Target, a RAMA domain-containing protein from Alphaproteobacteria: MLYSPNRRWRAKVRADGTLITDDFKGSIHQVGAHVQGAPACNGWQFWCVNVEGRLVPIDFLRQKLRAGMN

Starting binder, an antibody Fv: VH: EVQLVESGPALVKPTQTLTLTCSFSGFSLSTTGMGVSWIRQPPGKALEWLALIQYFRGKDYITYSSSLKTRLTISKDTSKSQVVLTMTNMDPVDTATYYCARFNQGRFPGNGYFDLWGRGTLVTVSS VL: QPVLTQPPSASGTPGQRVTISCSGSSSDFGDDSVSWYQQVPGTAPKLLIYGNSNRASGVPDRFSGSKSATSASLAISGLQSEDEADYYCAAIGYSNEVTAVFGGGTKLTVL

Backbone model:
Amino acid sequence: MLYSPNRRWRAKVRADGTLITDDFKGSIHQVGAHVQGAPACNGWQFWCVNVEGRLVPIDFLRQKLRAGMN
Amino acid sequence: EVQLVESGPALVKPTQTLTLTCSFSGFSLSTTGMGVSWIRQPPGKALEWLALIQYFRGKDYITYSSSLKTRLTISKDTSKSQVVLTMTNMDPVDTATYYCARFNQGRFPGNGYFDLWGRGTLVTVSS
Amino acid sequence: QPVLTQPPSASGTPGQRVTISCSGSSSDFGDDSVSWYQQVPGTAPKLLIYGNSNRASGVPDRFSGSKSATSASLAISGLQSEDEADYYCAAIGYSNEVTAVFGGGTKLTVL
């Protein structure tokens, strides 16, 4: 489950890496744009995972993975 | 009838600023997902996207080609149904046919395309 | 700057099927929306395909599009002499702001 930074919006992660809400499915960018009513969104910075009560942008997890792949 | 028509100078000297106007009719830039984009094509070469101005849910959004961003300004005049592009510091390599095109995204992100194009205007940059 | 790579040329004979590829260099290409444009020499481009696979109004069903995470393809079946033109793919990105990039174009010759 991913959350918007203000916890207003939630999205489930599908197996192919796309997101789904009650009324829209798409990439992390498209779903982030949709919930904000905007034409585009940096989904890596917008969507967060809950880590022990703190919201952490999913980009942090991507950056951590890239640093560990050396 | 839905139309876009480009206008501007046919000849520009190096270092000058180019100003191009796209006059459109038959649609509104107050419809969500609707925009106007500028695309150029040097003679015998590929299309190159330059800029977009798009209306989305009460706001205008402007984007530019990253390689030309510092030289480009796009704006609209809703009362005249016009979109204006300026490009500073023109160089002979900027010689191209300049098109304006309608950008249509619809109500949802992720489905944008250029569905209507003007006939283009050739701008030659020469000393 | 993302790059879309197309073969510079393609050819076929009347009645055959031709495909034109469009390869994205960006890791975000899988999330982008692809559209295809036909340009007859001396004219403005015309929309053929949008949203990866949807035909524009008035485009014959012998034109079709498809897309994967790393490439897109335009297919023209039942090739006709009037299909001789330049073909461009474009990718529309939504990952920060709405952006566009065009491929280098493919000149299709009908033999």

The site combines a helix (H29, Q30, A33, H34), the loop after it (G37 to N42), and nearby F24 and S27. At the start, VH F56, VH Y61 and VL V98 gather around P39, while VH Q105, VL Y94 and VL S95 hydrogen-bond to the loop's backbone.

Binder residues are marked VH or VL, and unmarked residues are the target's. Numbering runs sequentially along each chain. All structures and binding changes here are computed predictions, not observations.

## Design 1

For binding, is VH P109F with VL S95K and VL N96D an upgrade or a downgrade?

A predicted upgrade, and it becomes the running best. VL D96 settles against N42, which asparagine only grazed. VL K95 keeps H29 and trades a backbone hydrogen bond to N42 for packing, though it sits near the like-charged R62. VH F109 only brushes the target where proline packed on the helix, but VH N111 and VL Y94 gain contacts with Q30. No single change can be credited.

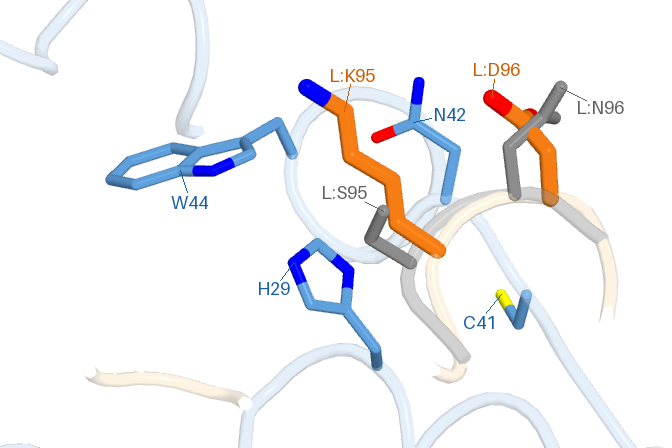
VL S95K and VL N96D beside H29, C41, N42 and W44, with old side chains gray, new ones orange and target residues blue. Throughout, dashed lines are the polar contacts of just the one model drawn; only those that persist from model to model count as bonds in the text.

## Design 2

Do VH F108R, VH F109L and VL D96I damage the interface?

Yes, predicted binding suffers badly, so design 1 stays. Two CDR-H3 rings that brushed F24 and H34 are gone, and a branched hydrophobe replaces the aspartate against polar N42. The variant has no reliable placement, leaving the cause open.

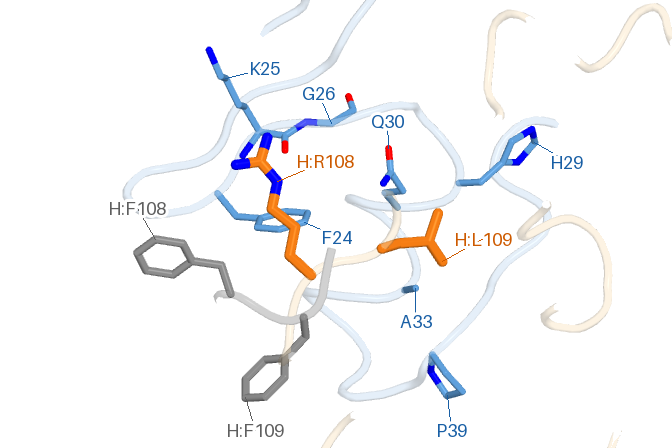
VH F109L and VH F108R laid onto the earlier pose, near F24, Q30 and A33.

## Design 3

Does a variant with VH F56T, VH Y61R and VH F108L bind better or worse than the running best?

Far worse, by prediction. VH F56 covered G37 to P39, VH Y61 lay against P39, and VH F108 skimmed F24 and H34. Aromatic rings pack well on proline and exposed backbone, so losing them may matter, but no dependable complex emerges to confirm it.

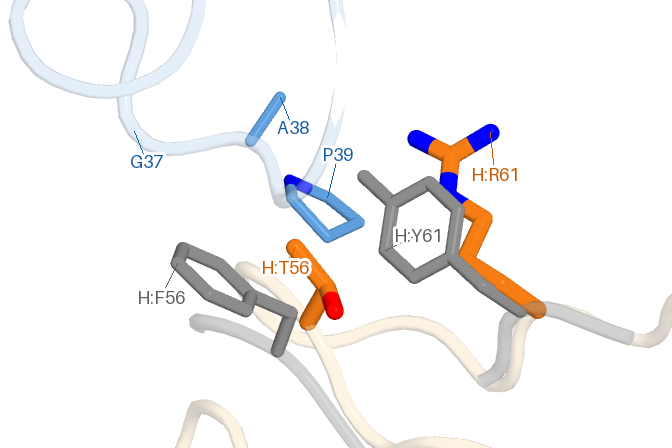
VH F56T and VH Y61R laid onto the earlier pose, beside G37, A38 and P39.

## Design 4

Is VH R57Q with VH G110R and VL E97V an upgrade or a downgrade?

Neither; the prediction is a sideways move, and design 1 stays. VH Q57 rests on G37 as arginine did, VH R110 only grazes F24, and VL V97 remains at the fringe of A40. VL D96 adds a backbone hydrogen bond with C41. These edge positions seem tolerant of altered charge.

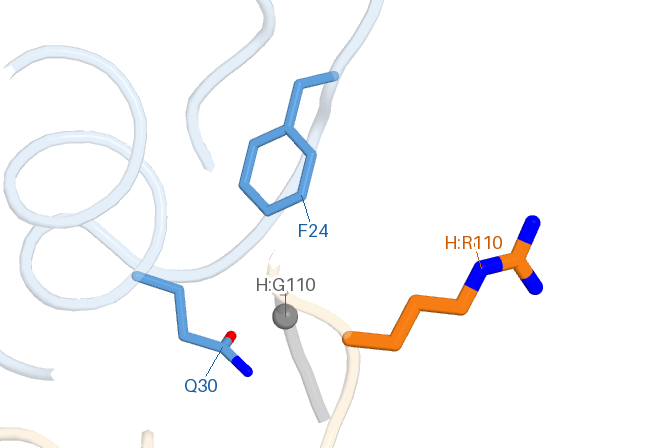
VH G110R near F24 and Q30.

## Design 5

Would VH Y61T, VH Q105M and VL D96L harm the interface?

Yes, modelled binding falls sharply, with no trustworthy pose. Methionine cannot donate glutamine's hydrogen bond to the P39 backbone, threonine has less reach toward P39 than tyrosine, and leucine offers N42 no polar partner. Any of these could contribute.

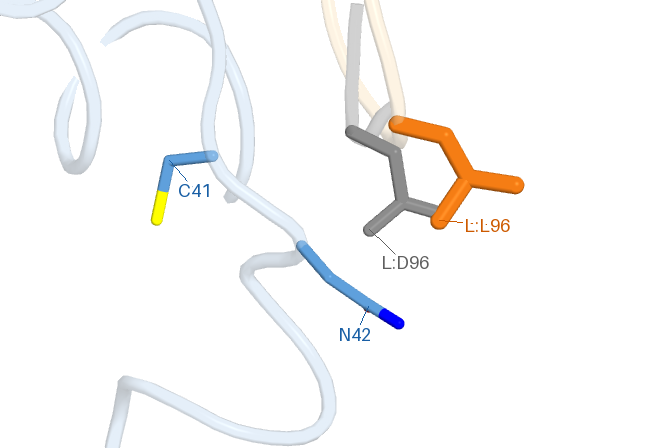
VL D96L beside C41 and N42.

## Design 6

If you order VH N111D with VL E97P, should you expect better or worse binding?

Expect about the same, so design 1 stays. VH D111 preserves the hydrogen bond to Q30, plausibly because aspartate matches asparagine's shape and can also accept one. VL P97 hardly meets A40, like the glutamate before it. Extra packing by VH F109 and VL D96 brings no clear benefit.

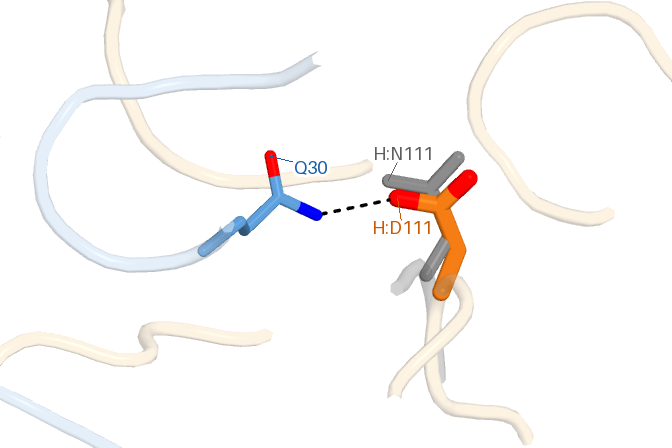
VH N111D beside Q30.

## Design 7

Is VH Y61D with VL Y94I a step up or down for binding?

A large predicted step down, and the binder's position becomes uncertain. VH Y61 packed on P39, a nonpolar ring that aspartate probably suits poorly. VL Y94 packed on Q30 and bonded backbone to backbone with C41, an arrangement that branched isoleucine might disturb.

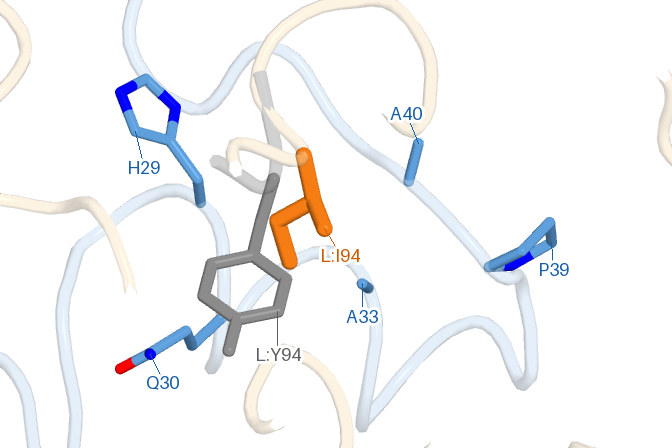
VL Y94I among H29, Q30, P39 and A40.

## Design 8

Do VH F108G, VH F109T and VL Y94N weaken the interface?

No, predicted binding holds, though design 1 remains the running best. VH G108 still skims H34, and VH T109 packs on A33 and H34, where phenylalanine made only light contact. VL N94 keeps the Q30 contact and C41 backbone bond, adding A40 packing and a hydrogen bond to the P39 backbone. These gains may offset the loss of three rings.

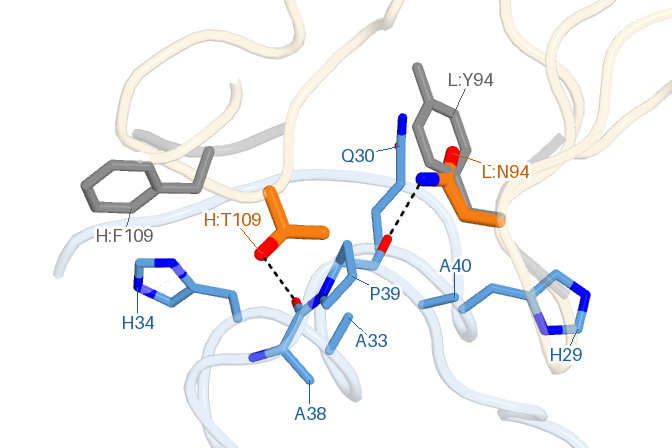
VL Y94N and VH F109T with Q30, A33, H34, P39 and A40.

## Design 9

With VH Y61S, VH Q105R and VL D31H, is binding better or worse?

Much worse, as computed, with no settled pose. The changes replace the tyrosine on P39, the glutamine bonded to its backbone, and the aspartate bonded to H29. Every replacement of VH Y61 so far accompanies a steep fall, which suggests its ring matters, although it never changes alone.

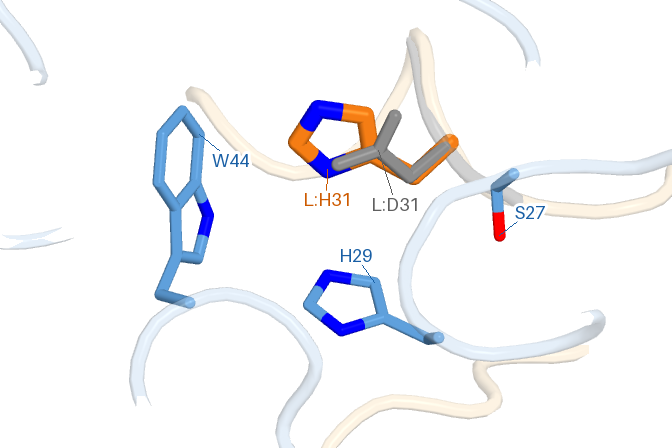
VL D31H laid onto the earlier pose, near S27, H29 and W44.

## Design 10

Is VL D96Y with VL V98G an upgrade or a downgrade?

A severe predicted downgrade, without a credible docked structure. Glycine removes the side chain that packed on P39 and may loosen CDR-L3, while tyrosine may be too bulky for aspartate's place against N42.

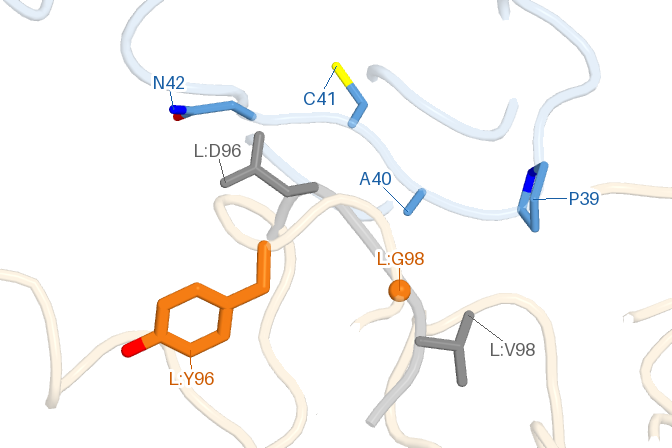
VL V98G and VL D96Y along P39, A40, C41 and N42.

## Design 11

Do VH F56M and VL D31Y damage the interface?

No, predicted binding benefits, and this becomes the running best. VL Y31 gives up aspartate's hydrogen bond to H29, but bonds to S27 through its backbone and extends its packing from S27 and H29 to I28 and W44. A broad ring plausibly suits these hydrophobic additions. VH M56 keeps A38 and P39 but loses G37. Elsewhere, VH R57 gains a hydrogen bond and VL K95 is no longer near R62, while VH Q105 and VH N111 lose their hydrogen bonds, so the credit cannot be assigned cleanly.

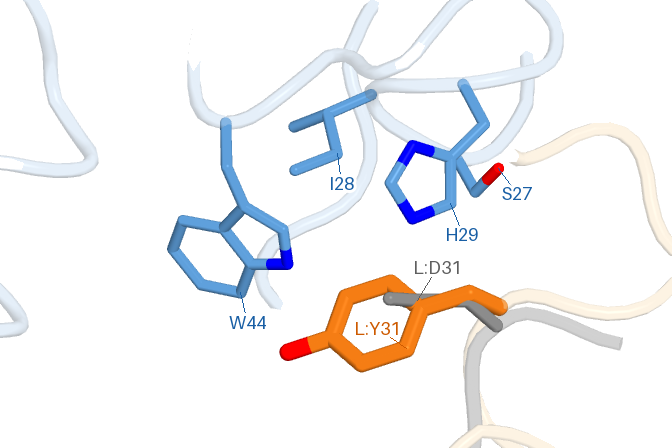
VL D31Y with S27, I28, H29 and W44.

## Design 12

Would VH M56Y with VH R57M bind better or worse than the running best?

Better, by prediction, and both changes carry forward. VH Y56 covers G37 as well as A38 and P39, as a flat ring can. VH M57 stays on G37 but lacks arginine's hydrogen bond to the Q36 backbone. VH Q105 regains its bond to P39, and VH R107 replaces VH F109 in making a backbone bond to H34. A closer fit around the loop may explain the gain.

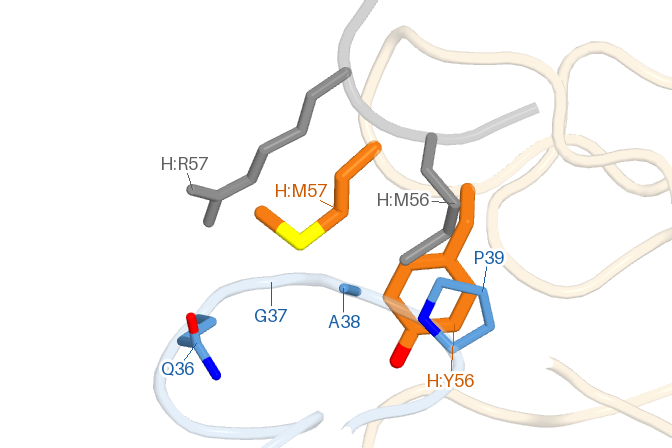
VH M56Y and VH R57M along Q36, G37, A38 and P39.

## Design 13

Is VH F108H with VL S53D and VL E97S an upgrade or a downgrade?

A predicted downgrade, so design 12 stays. VH F108 packed on H34, whereas the smaller, more polar histidine only brushes F24. VH R107 loses its H34 bond, and VL Y31 slips off I28 and H29. Both changed VL positions have little or no target contact, making VH F108H the likeliest cause, though unproven.

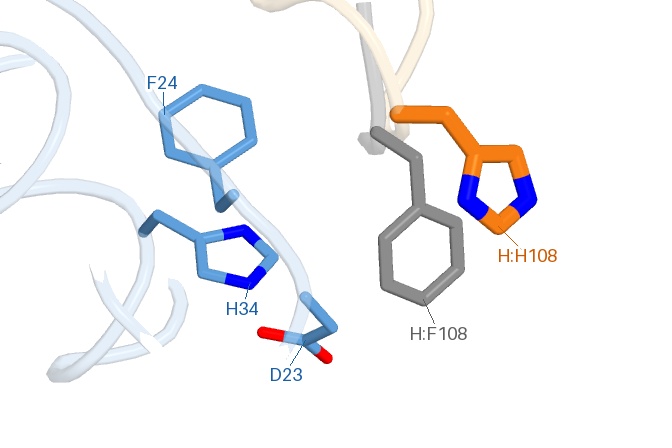
VH F108H near D23, F24 and H34.

## Design 14

Would VL K95Y and VL E97R hurt the interface?

Yes, modelled binding suffers. VL Y95 keeps lysine's contacts with H29 and N42, reaches W44 and adds hydrogen bonds to N42, while VL R97 stays marginal at A40. Those contacts do not explain the drop. Lost packing elsewhere, of VH F108 on H34 and VL D96 on N42, might.

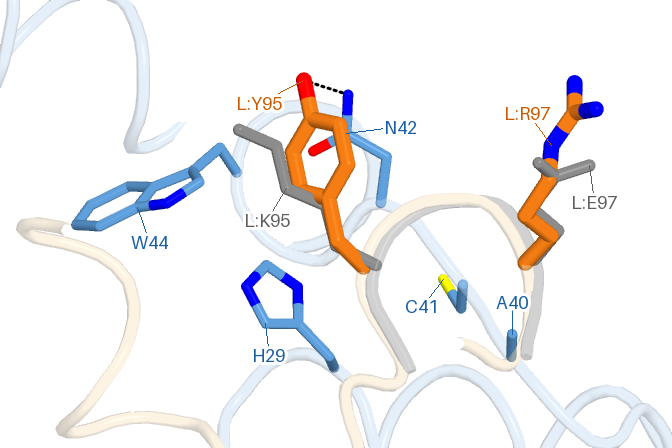
VL K95Y and VL E97R with H29, A40, N42 and W44.

## Design 15

If you order VH G110S with VL K95Q, should you expect better or worse binding?

Expect worse. VH S110 packs on F24, which glycine only skimmed, and VL Q95 adds a hydrogen bond to H29 while keeping lysine's packing partners. VH F108 again comes off H34, so local gains may carry a cost elsewhere.

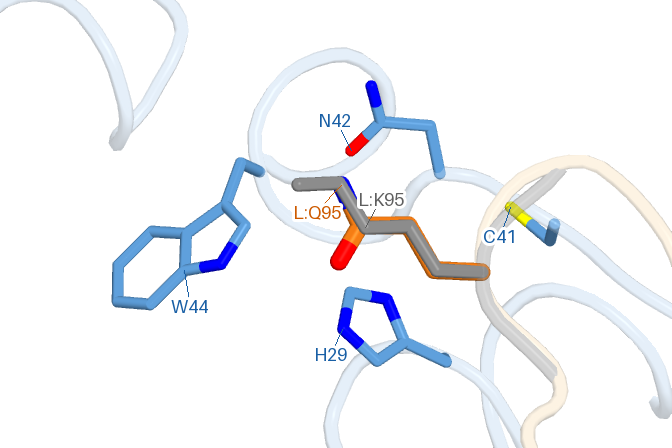
VL K95Q beside H29, C41, N42 and W44.

## Design 16

Is VH Y56F with VL K95S a step up or down for binding?

A large step down in the prediction. VH F56 covers the same loop residues without tyrosine's hydroxyl. VL S95 keeps H29 but exchanges packing on N42 for backbone bonds with C41 and N42. VL D96 also loses its N42 packing, and VH R107 and VH F108 lose their hold on H34. Lysine, the hydroxyl or both may help seat the binder.

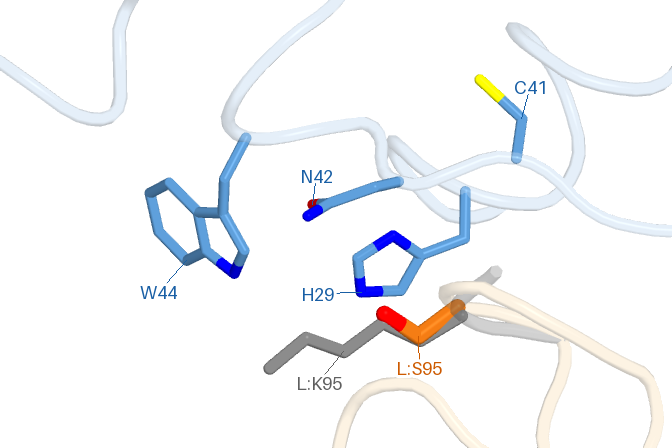
VL K95S beside H29, C41, N42 and W44.

## Design 17

Do VH Y56F and VL Y94D damage the interface?

Yes, predicted binding drops steeply. VL D94 keeps the C41 backbone bond but packs on A40 instead of Q30, and VH F56 retains its loop contacts. The same H34 contacts disappear as in design 16, along with VL Y31's packing on S27. Both designs share VH Y56F, which implicates the hydroxyl without isolating it.

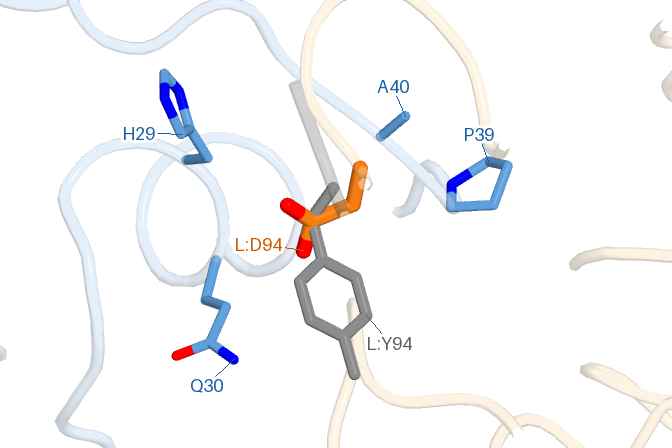
VL Y94D among H29, Q30, P39 and A40.

## What the target wants

The overall best is design 12, predicted to bind far better than the start: VH: EVQLVESGPALVKPTQTLTLTCSFSGFSLSTTGMGVSWIRQPPGKALEWLALIQYYMGKDYITYSSSLKTRLTISKDTSKSQVVLTMTNMDPVDTATYYCARFNQGRFFGNGYFDLWGRGTLVTVSS VL: QPVLTQPPSASGTPGQRVTISCSGSSSDFGYDSVSWYQQVPGTAPKLLIYGNSNRASGVPDRFSGSKSATSASLAISGLQSEDEADYYCAAIGYKDEVTAVFGGGTKLTVL

It carries VH F56Y, VH R57M, VH P109F, VL D31Y, VL S95K and VL N96D, and its interface is modelled with confidence.

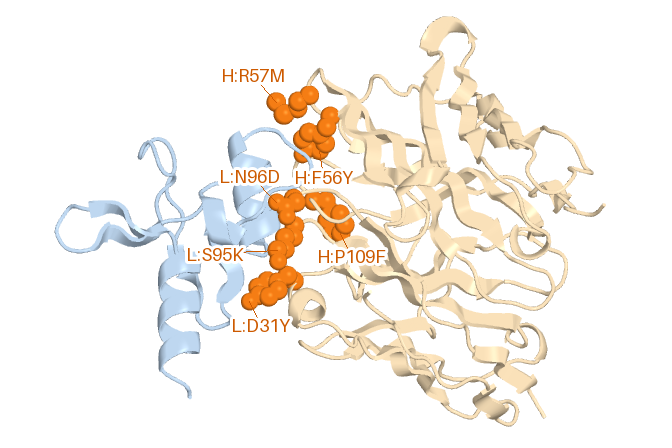
The final complex, with the target pale blue, the binder pale orange and side chains that differ from the start as orange spheres.

The predictions favor surrounding P39 with tyrosines at VH 56 and VH 61, valine at VL 98, and a glutamine at VH 105 that bonds to its backbone. They favor a broad aromatic at VL 31 across S27, I28, H29 and W44, lysine at VL 95 along H29 and N42, and a small polar aspartate at VL 96 against N42. In the final setting they also favor VH F108 resting on H34, although an earlier design tolerates its loss.

There appears to be more freedom at VH 57 and VL 97, and VH 111 accepts asparagine or aspartate opposite Q30. At VL 94, tyrosine and asparagine both preserve the Q30 contact and the C41 backbone bond.

Because the changes come in groups, each preference is an inference. The predictions argue against stripping the packing around P39, putting hydrophobic or bulky residues at VL 96, and trading VL K95 for extra hydrogen bonds at the expense of contact with H34.